# Mutating a minibinder against a Betaproteobacteria tail protein

The target was a tail protein from Betaproteobacteria.

Target sequence: MKALPVKLIYGQGYEPCAVEDATHVTLNIPGPTGALTLPVIRSGTRDGTGCWTWNGSTDAPTLRPSVLTQGHDFRCHSWINDGAAQFLDDCSHEFKGQTIPLLAAARAAQKEE

Starting binder: GATIKFRRDPNGKMRVIIKADNPEDARRALKAVRNPIGLSDETIEREIAKSKKFEFEFTTQPV

All structures and binding effects described here came from computation, not measurement.

## E47T

Binder E47, in helix 2, only grazed target H72, D73 and F74. Scoring the E47T mutant predicted an inconsequential change, so the starting design remained the running best. Threonine kept a faint contact with target D73, and the glutamate had probably contributed little.

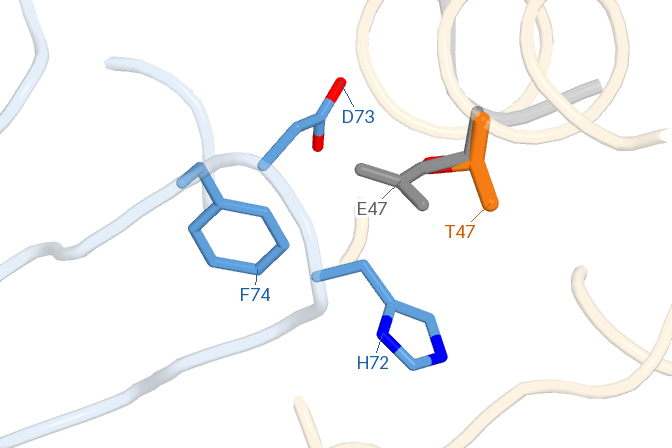
E47T near target H72, D73 and F74, with the old side chain gray, the new one orange and target residues blue. Only one of the repeated predictions is pictured each time, with dashes for its possible hydrogen bonds; a bond that most other predictions lack is treated as absent in the text.

## T43M

Binder T43, also in helix 2, hydrogen-bonded to the backbone of target P32 and packed against target F74. T43M appeared to impair predicted binding and was dropped. Methionine rested against both residues but lost the hydrogen bond, which suggests that packing could not replace the threonine hydroxyl.

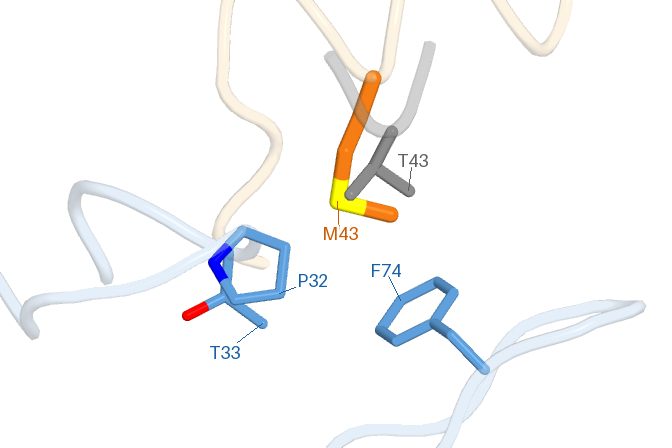
T43M beside target P32, T33 and F74.

## P62S

Binder P62, in strand 3, lay against target G50, W52 and P65. Modelled binding was reduced after P62S, so proline stayed. Serine still met target W52 and P65 but not G50. Being small, polar and flexible, it probably matched this surface less well than the rigid proline ring.

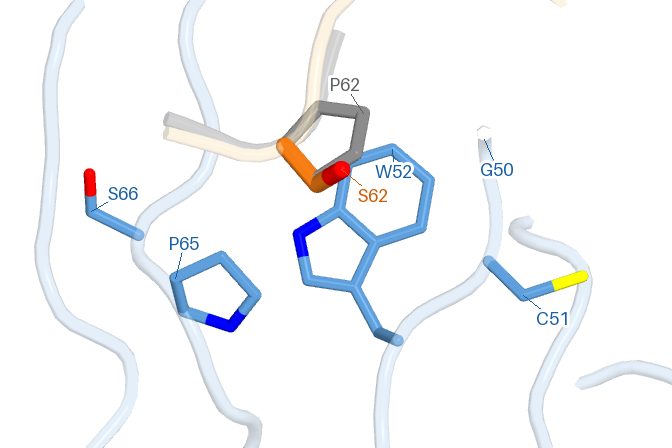
P62S among target G50, C51, W52, P65 and S66.

## T43D

This mutant put aspartate in place of binder T43, the partner of target P32 and F74. The prediction was strongly detrimental, and the mutant was discarded. No reliable bound arrangement emerged. Charged aspartate cannot donate a hydrogen bond to a backbone carbonyl, and would likely be costly to bury beside an aromatic ring.

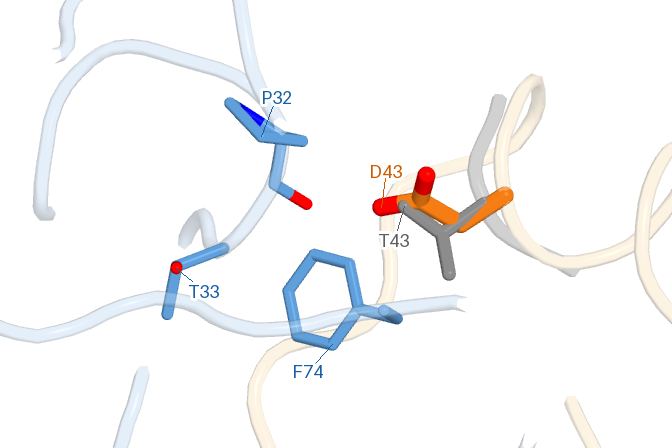
T43D with target P32, T33 and F74.

## N35F

Binder N35, in helix 1, brushed target A35 and T37. N35F appeared to improve computed binding, and this mutant became the running best. Phenylalanine packed against target Y14, H24 and T37. Its broad nonpolar ring plausibly covered surface that asparagine had left unused.

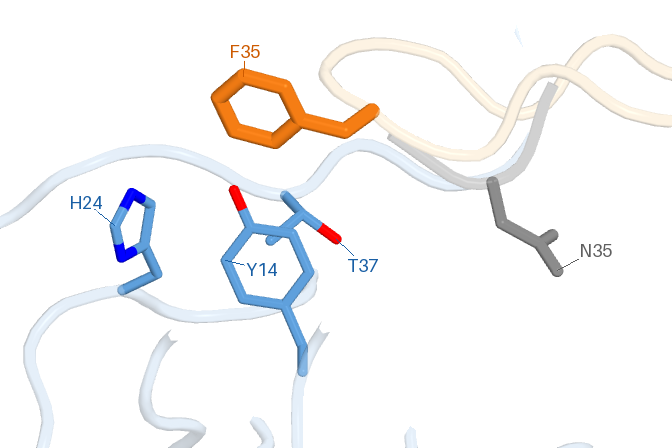
N35F near target Y14, H24 and T37, with the old binder laid onto the new pose.

## P62Y

In the running best, binder P62 rested on target W52 and P65. Predicted binding fell after P62Y, which was not kept. Tyrosine retained those partners and reached target G50 and C51, so lost contacts did not explain the result. Since serine had also fared worse, proline's shape or backbone restraint may have been what mattered.

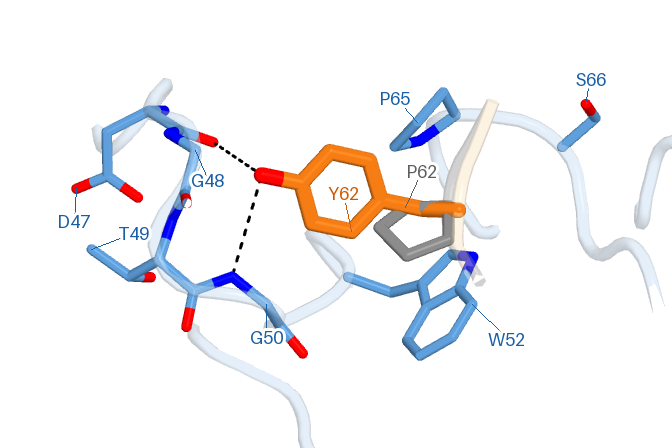
P62Y with target G50, W52, P65 and their neighbors.

## R46H

Binder R46, in helix 2, made only glancing contact with target P32. The R46H mutant scored as inconsequential for predicted binding, leaving the running best unchanged. Histidine found no lasting partner, consistent with a position at the margin of the interface.

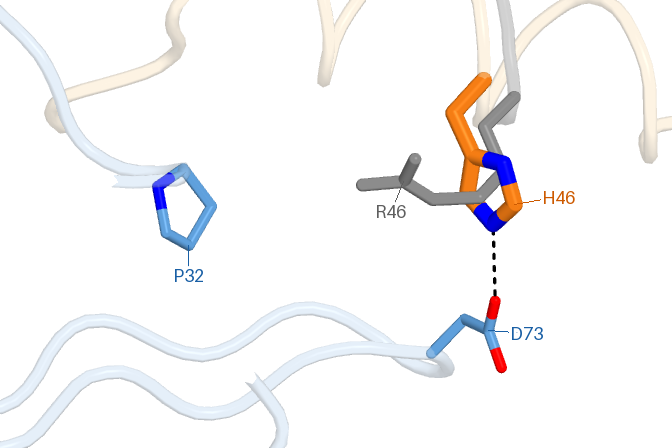
R46H near target P32 and D73.

## R8K/L39K/Q61K

Binder R8, in strand 1, hydrogen-bonded to the backbone of target G50, and binder loop residue L39 leaned on target F74. Binder Q61, in strand 3, met target L68 through both packing and backbone pairing. R8K/L39K/Q61K appeared to impair modelled binding severely and was rejected. The complex could not be modelled with confidence. Lysines beside hydrophobic target residues were a possible cause, though no single mutation could be blamed.

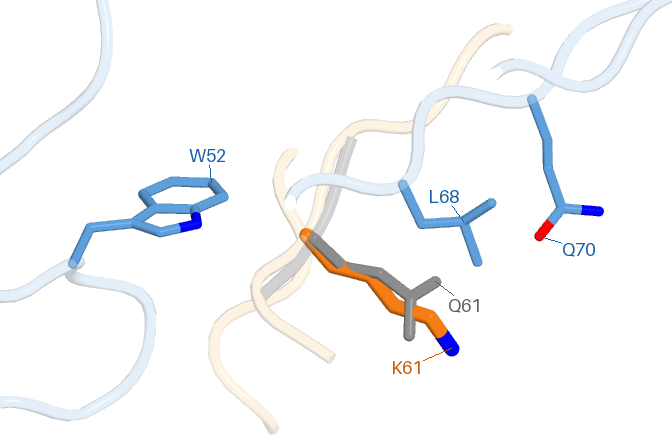
Q61K with target W52, L68 and Q70.

## P36L/T60Q/V63Q

Binder P36, in helix 1, skimmed target L36 and T37, while binder T60, in strand 3, hydrogen-bonded to target T69. The binder's last residue, V63, paired with the backbone of target S66 and packed against target L68. Computed binding improved after P36L/T60Q/V63Q, and all three mutations were carried forward.

The new leucine only grazed target T37. Binder Q60 traded the hydrogen bond for packing against target L38 and W52, and binder Q63 kept its backbone pairing while reaching target H77. Binder P10 also gained a backbone hydrogen bond with target G50. The longer reach of the glutamines may have helped, but the mutations were not tested separately.

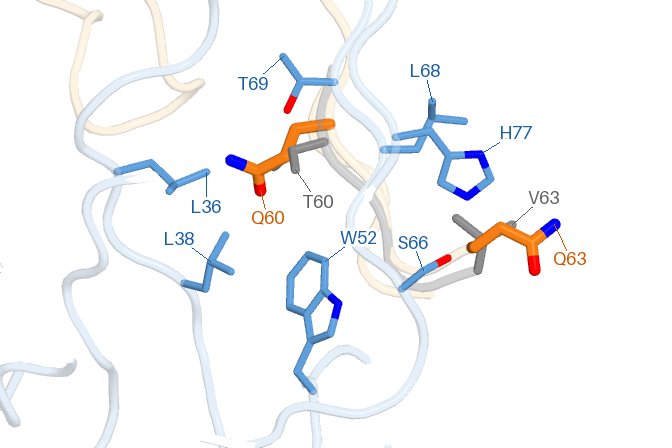
T60Q and V63Q with target L36, L38, W52, S66, L68, T69 and H77.

## I37V

Binder I37, in helix 1, lightly touched target L36 and T69. Scoring predicted I37V to be beneficial, making this mutant the running best. Valine made the same faint contacts, but binder Q60 now packed against target L36. The smaller side chain may have let its surroundings settle closer to the target.

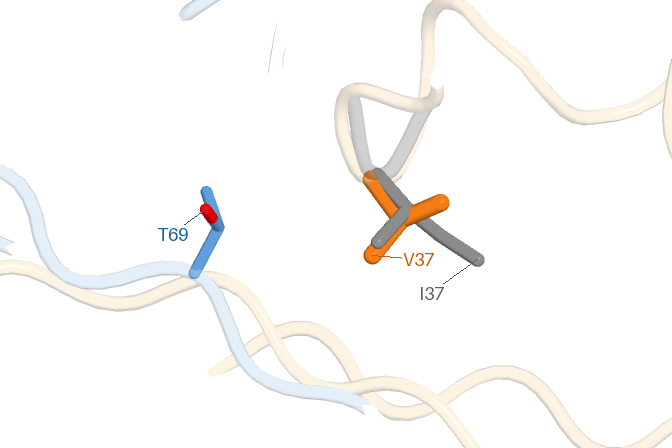
I37V beside target T69.

## F58Q

Binder F58, in strand 3, packed against target G71 and F74. F58Q appeared to damage predicted binding badly, so phenylalanine stayed. The mutant had no dependable docked structure. A flat ring can lie close against a glycine and a neighboring aromatic, a fit that flexible, polar glutamine probably could not reproduce.

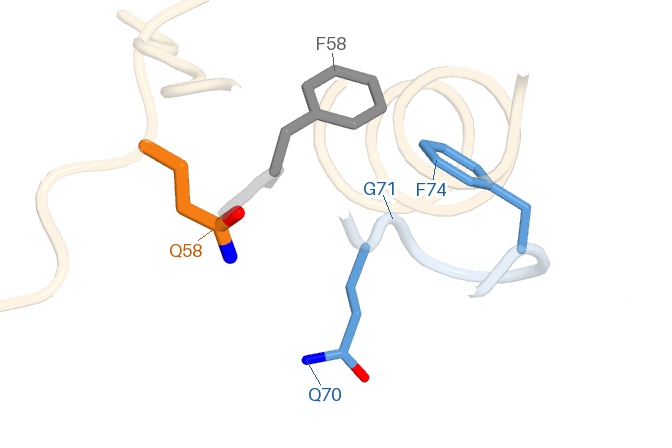
F58Q near target Q70, G71 and F74, with the mutant laid onto the earlier design's pose.

## T43V/E57D/Q60E

Binder T43 engaged target P32 and F74, and binder E57, in strand 3, brushed target Q70, G71 and H72. Binder Q60 lay against target L36, L38 and T69. Modelled binding dropped sharply after T43V/E57D/Q60E, and none was kept. The binder's placement became uncertain. Valine lacked the hydroxyl at position 43 and E60 may have put a charge against target leucines, so either could have contributed.

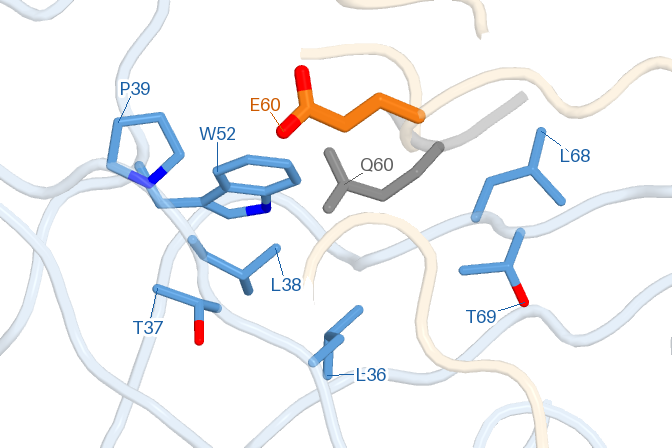
Q60E near target L36, L38, W52 and T69, with the mutant laid onto the earlier design's pose.

## F35H/S40N/Q61R

By now, binder F35 packed against target A35, L36, A108 and Q110 and paired with the backbone of target T37. Binder loop residue S40 packed against target P32 and hydrogen-bonded to the backbone of target P32 and T33. Binder Q61 lay along target L68. The F35H/S40N/Q61R mutant scored as highly detrimental to predicted binding and was set aside.

The backbone pairings survived, and binder N40 added a hydrogen bond to target G31. However, binder H35 packed only against target A35, and binder R61 no longer packed against target L68. Binder Q60 also left target L36 and L38, though it gained a hydrogen bond to target T69. The combined loss of nonpolar contact probably outweighed the new bonds.

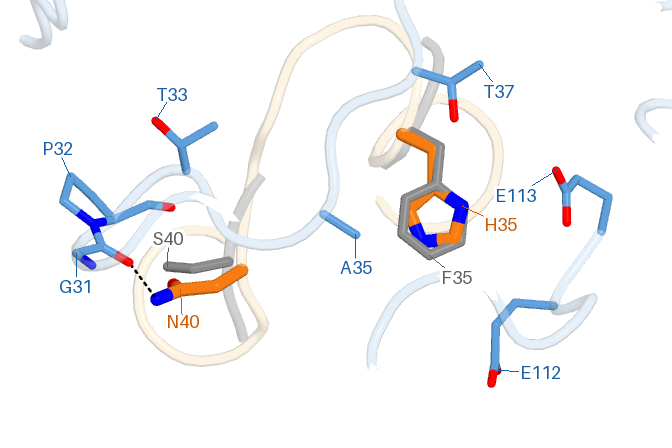
F35H and S40N with target G31, P32, T33, A35 and T37.

## R8Q/R34M/F35I

Binder R8 now rested on target P39, binder R34 in helix 1 grazed target A35, and binder F35 spanned target A35, L36, A108 and Q110. R8Q/R34M/F35I appeared to weaken computed binding greatly and was discarded. Binder Q8 left target P39, while M34 remained peripheral. Binder I35 reached target T26 but lost A108 and Q110. Shorter side chains at binder positions 8 and 35 may both have been costly.

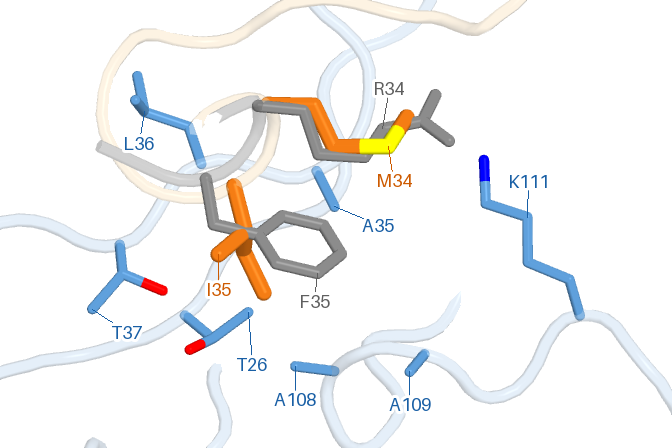
F35I and R34M with target T26, A35, L36, T37 and A108.

## P10S

Binder P10, in a loop, formed a backbone hydrogen bond with target G50. Predicted binding was essentially unchanged after P10S, and the running best stood. Serine merely brushed target T49 and G50, suggesting that the bond had added little.

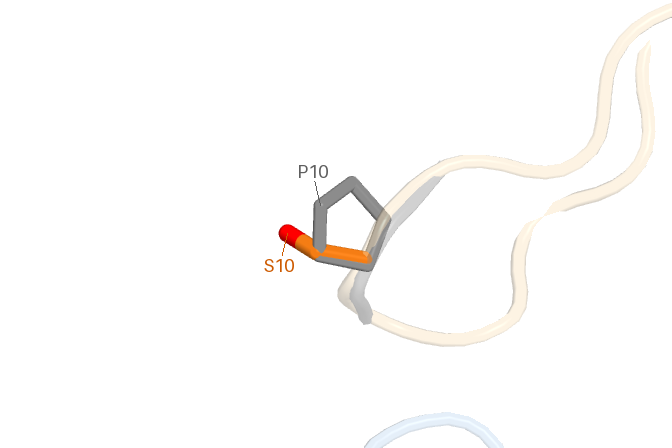
P10S, with no target residue close enough to be drawn.

## R8K

This mutant changed only binder R8, which lay against target P39. Scoring predicted R8K to be detrimental, so arginine was retained. Lysine lost that packing and just skimmed target T49 and G50. Binder F35 also lost target A108, and binder Q60 lost target L36. Because the charge was preserved, arginine's reach and flat guanidinium group were the likelier assets.

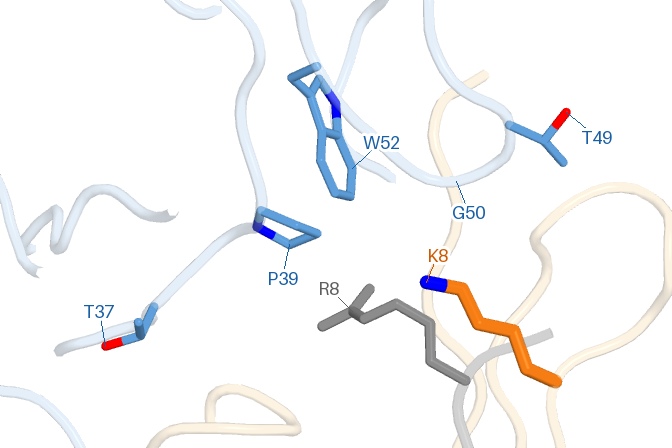
R8K with target T37, P39, T49, G50 and W52.

## F35L/T59Y/Q63L

Binder F35 covered target A35, L36, A108 and Q110, and binder T59, in strand 3, paired with the backbone of target Q70. Binder Q63 paired with target S66 and rested on target L68 and H77. F35L/T59Y/Q63L appeared to impair modelled binding heavily and was not adopted.

Binder Y59 added packing against target Q70, and L63 kept the glutamine's contacts. Binder L35, however, packed only against target A35, and binder Q60 lost its packing against target L36, L38 and T69. These losses were a plausible cause, although no mutation was isolated.

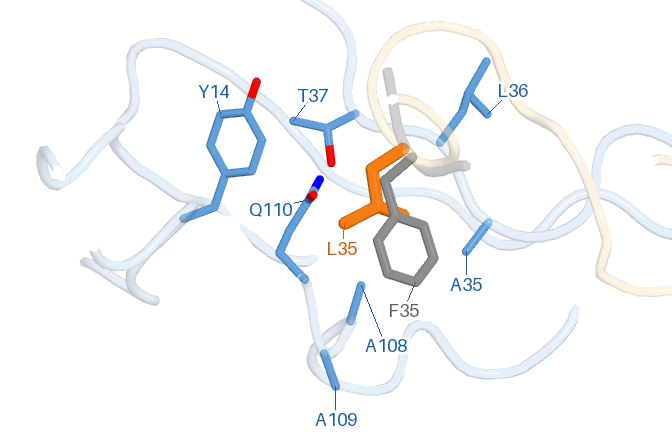
F35L with target Y14, A35, L36, T37, A108, A109 and Q110.

## K5R/F6M/Q61S

In strand 1, binder K5 had no stable target partner and binder F6 grazed target E113. Binder Q61 packed and paired with target L68. Computed binding was reduced after K5R/F6M/Q61S, so the running best remained. Neither R5 nor M6 steadily touched the target, and binder S61 kept the backbone bond but lost the packing. Serine was perhaps too short, though the strand 1 mutations could also have disturbed the binder's fold.

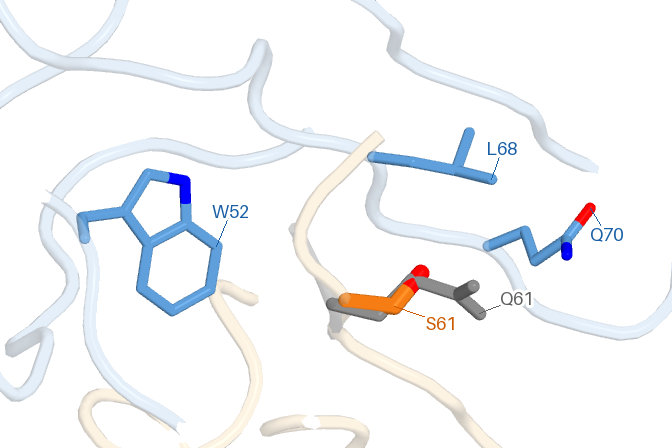
Q61S with target W52, L68 and Q70.

## The final design

The overall best carried N35F/P36L/I37V/T60Q/V63Q. It was predicted to bind far better than the starting design, with a confidently modelled interface.

Final binder: GATIKFRRDPNGKMRVIIKADNPEDARRALKAVRFLVGLSDETIEREIAKSKKFEFEFTQQPQ

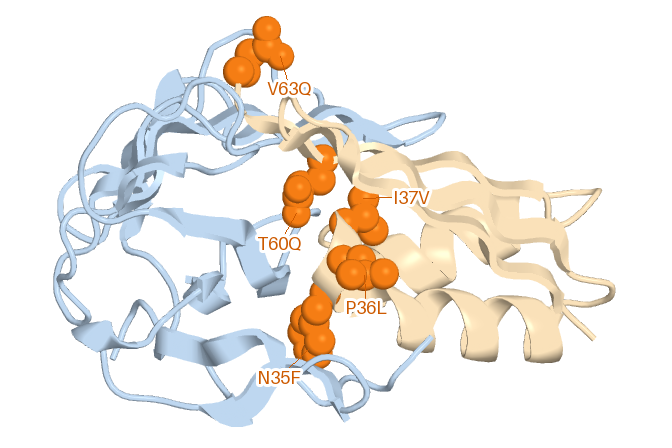
The whole final complex, with the target pale blue, the binder pale orange and side chains that differ from the start as orange spheres.

## What this target wants from a binder

The predictions favor a binder strand whose backbone pairs with target Q70, L68 and S66 through binder positions 59, 61 and 63. Along that strand, they favor phenylalanine at 58 against target G71 and F74, and proline at 62 against target W52 and P65. Glutamines at 60, 61 and 63 packed against target L36, L38, L68 and H77, although the evidence for them came only from combined mutations.

Around target P32, T33 and F74, the favored arrangement was binder L39, S40 and T43, with threonine supplying both a hydrogen bond and packing. Binder K50 formed a salt bridge with target D73, but its value was never tested. Elsewhere in the binder, the predictions favor phenylalanine at 35, valine over isoleucine at 37, and arginine over lysine at 8. Positions 10, 46 and 47 tolerated the substitutions tried.

The predictions argue against losing the hydroxyl at binder position 43, the aromatic ring at 58 or the proline at 62, and against placing charges beside target F74 or the interface leucines. Every mutant that replaced binder F35 fared far worse, though each carried other mutations too. Extra contacts alone did not ensure better predicted binding.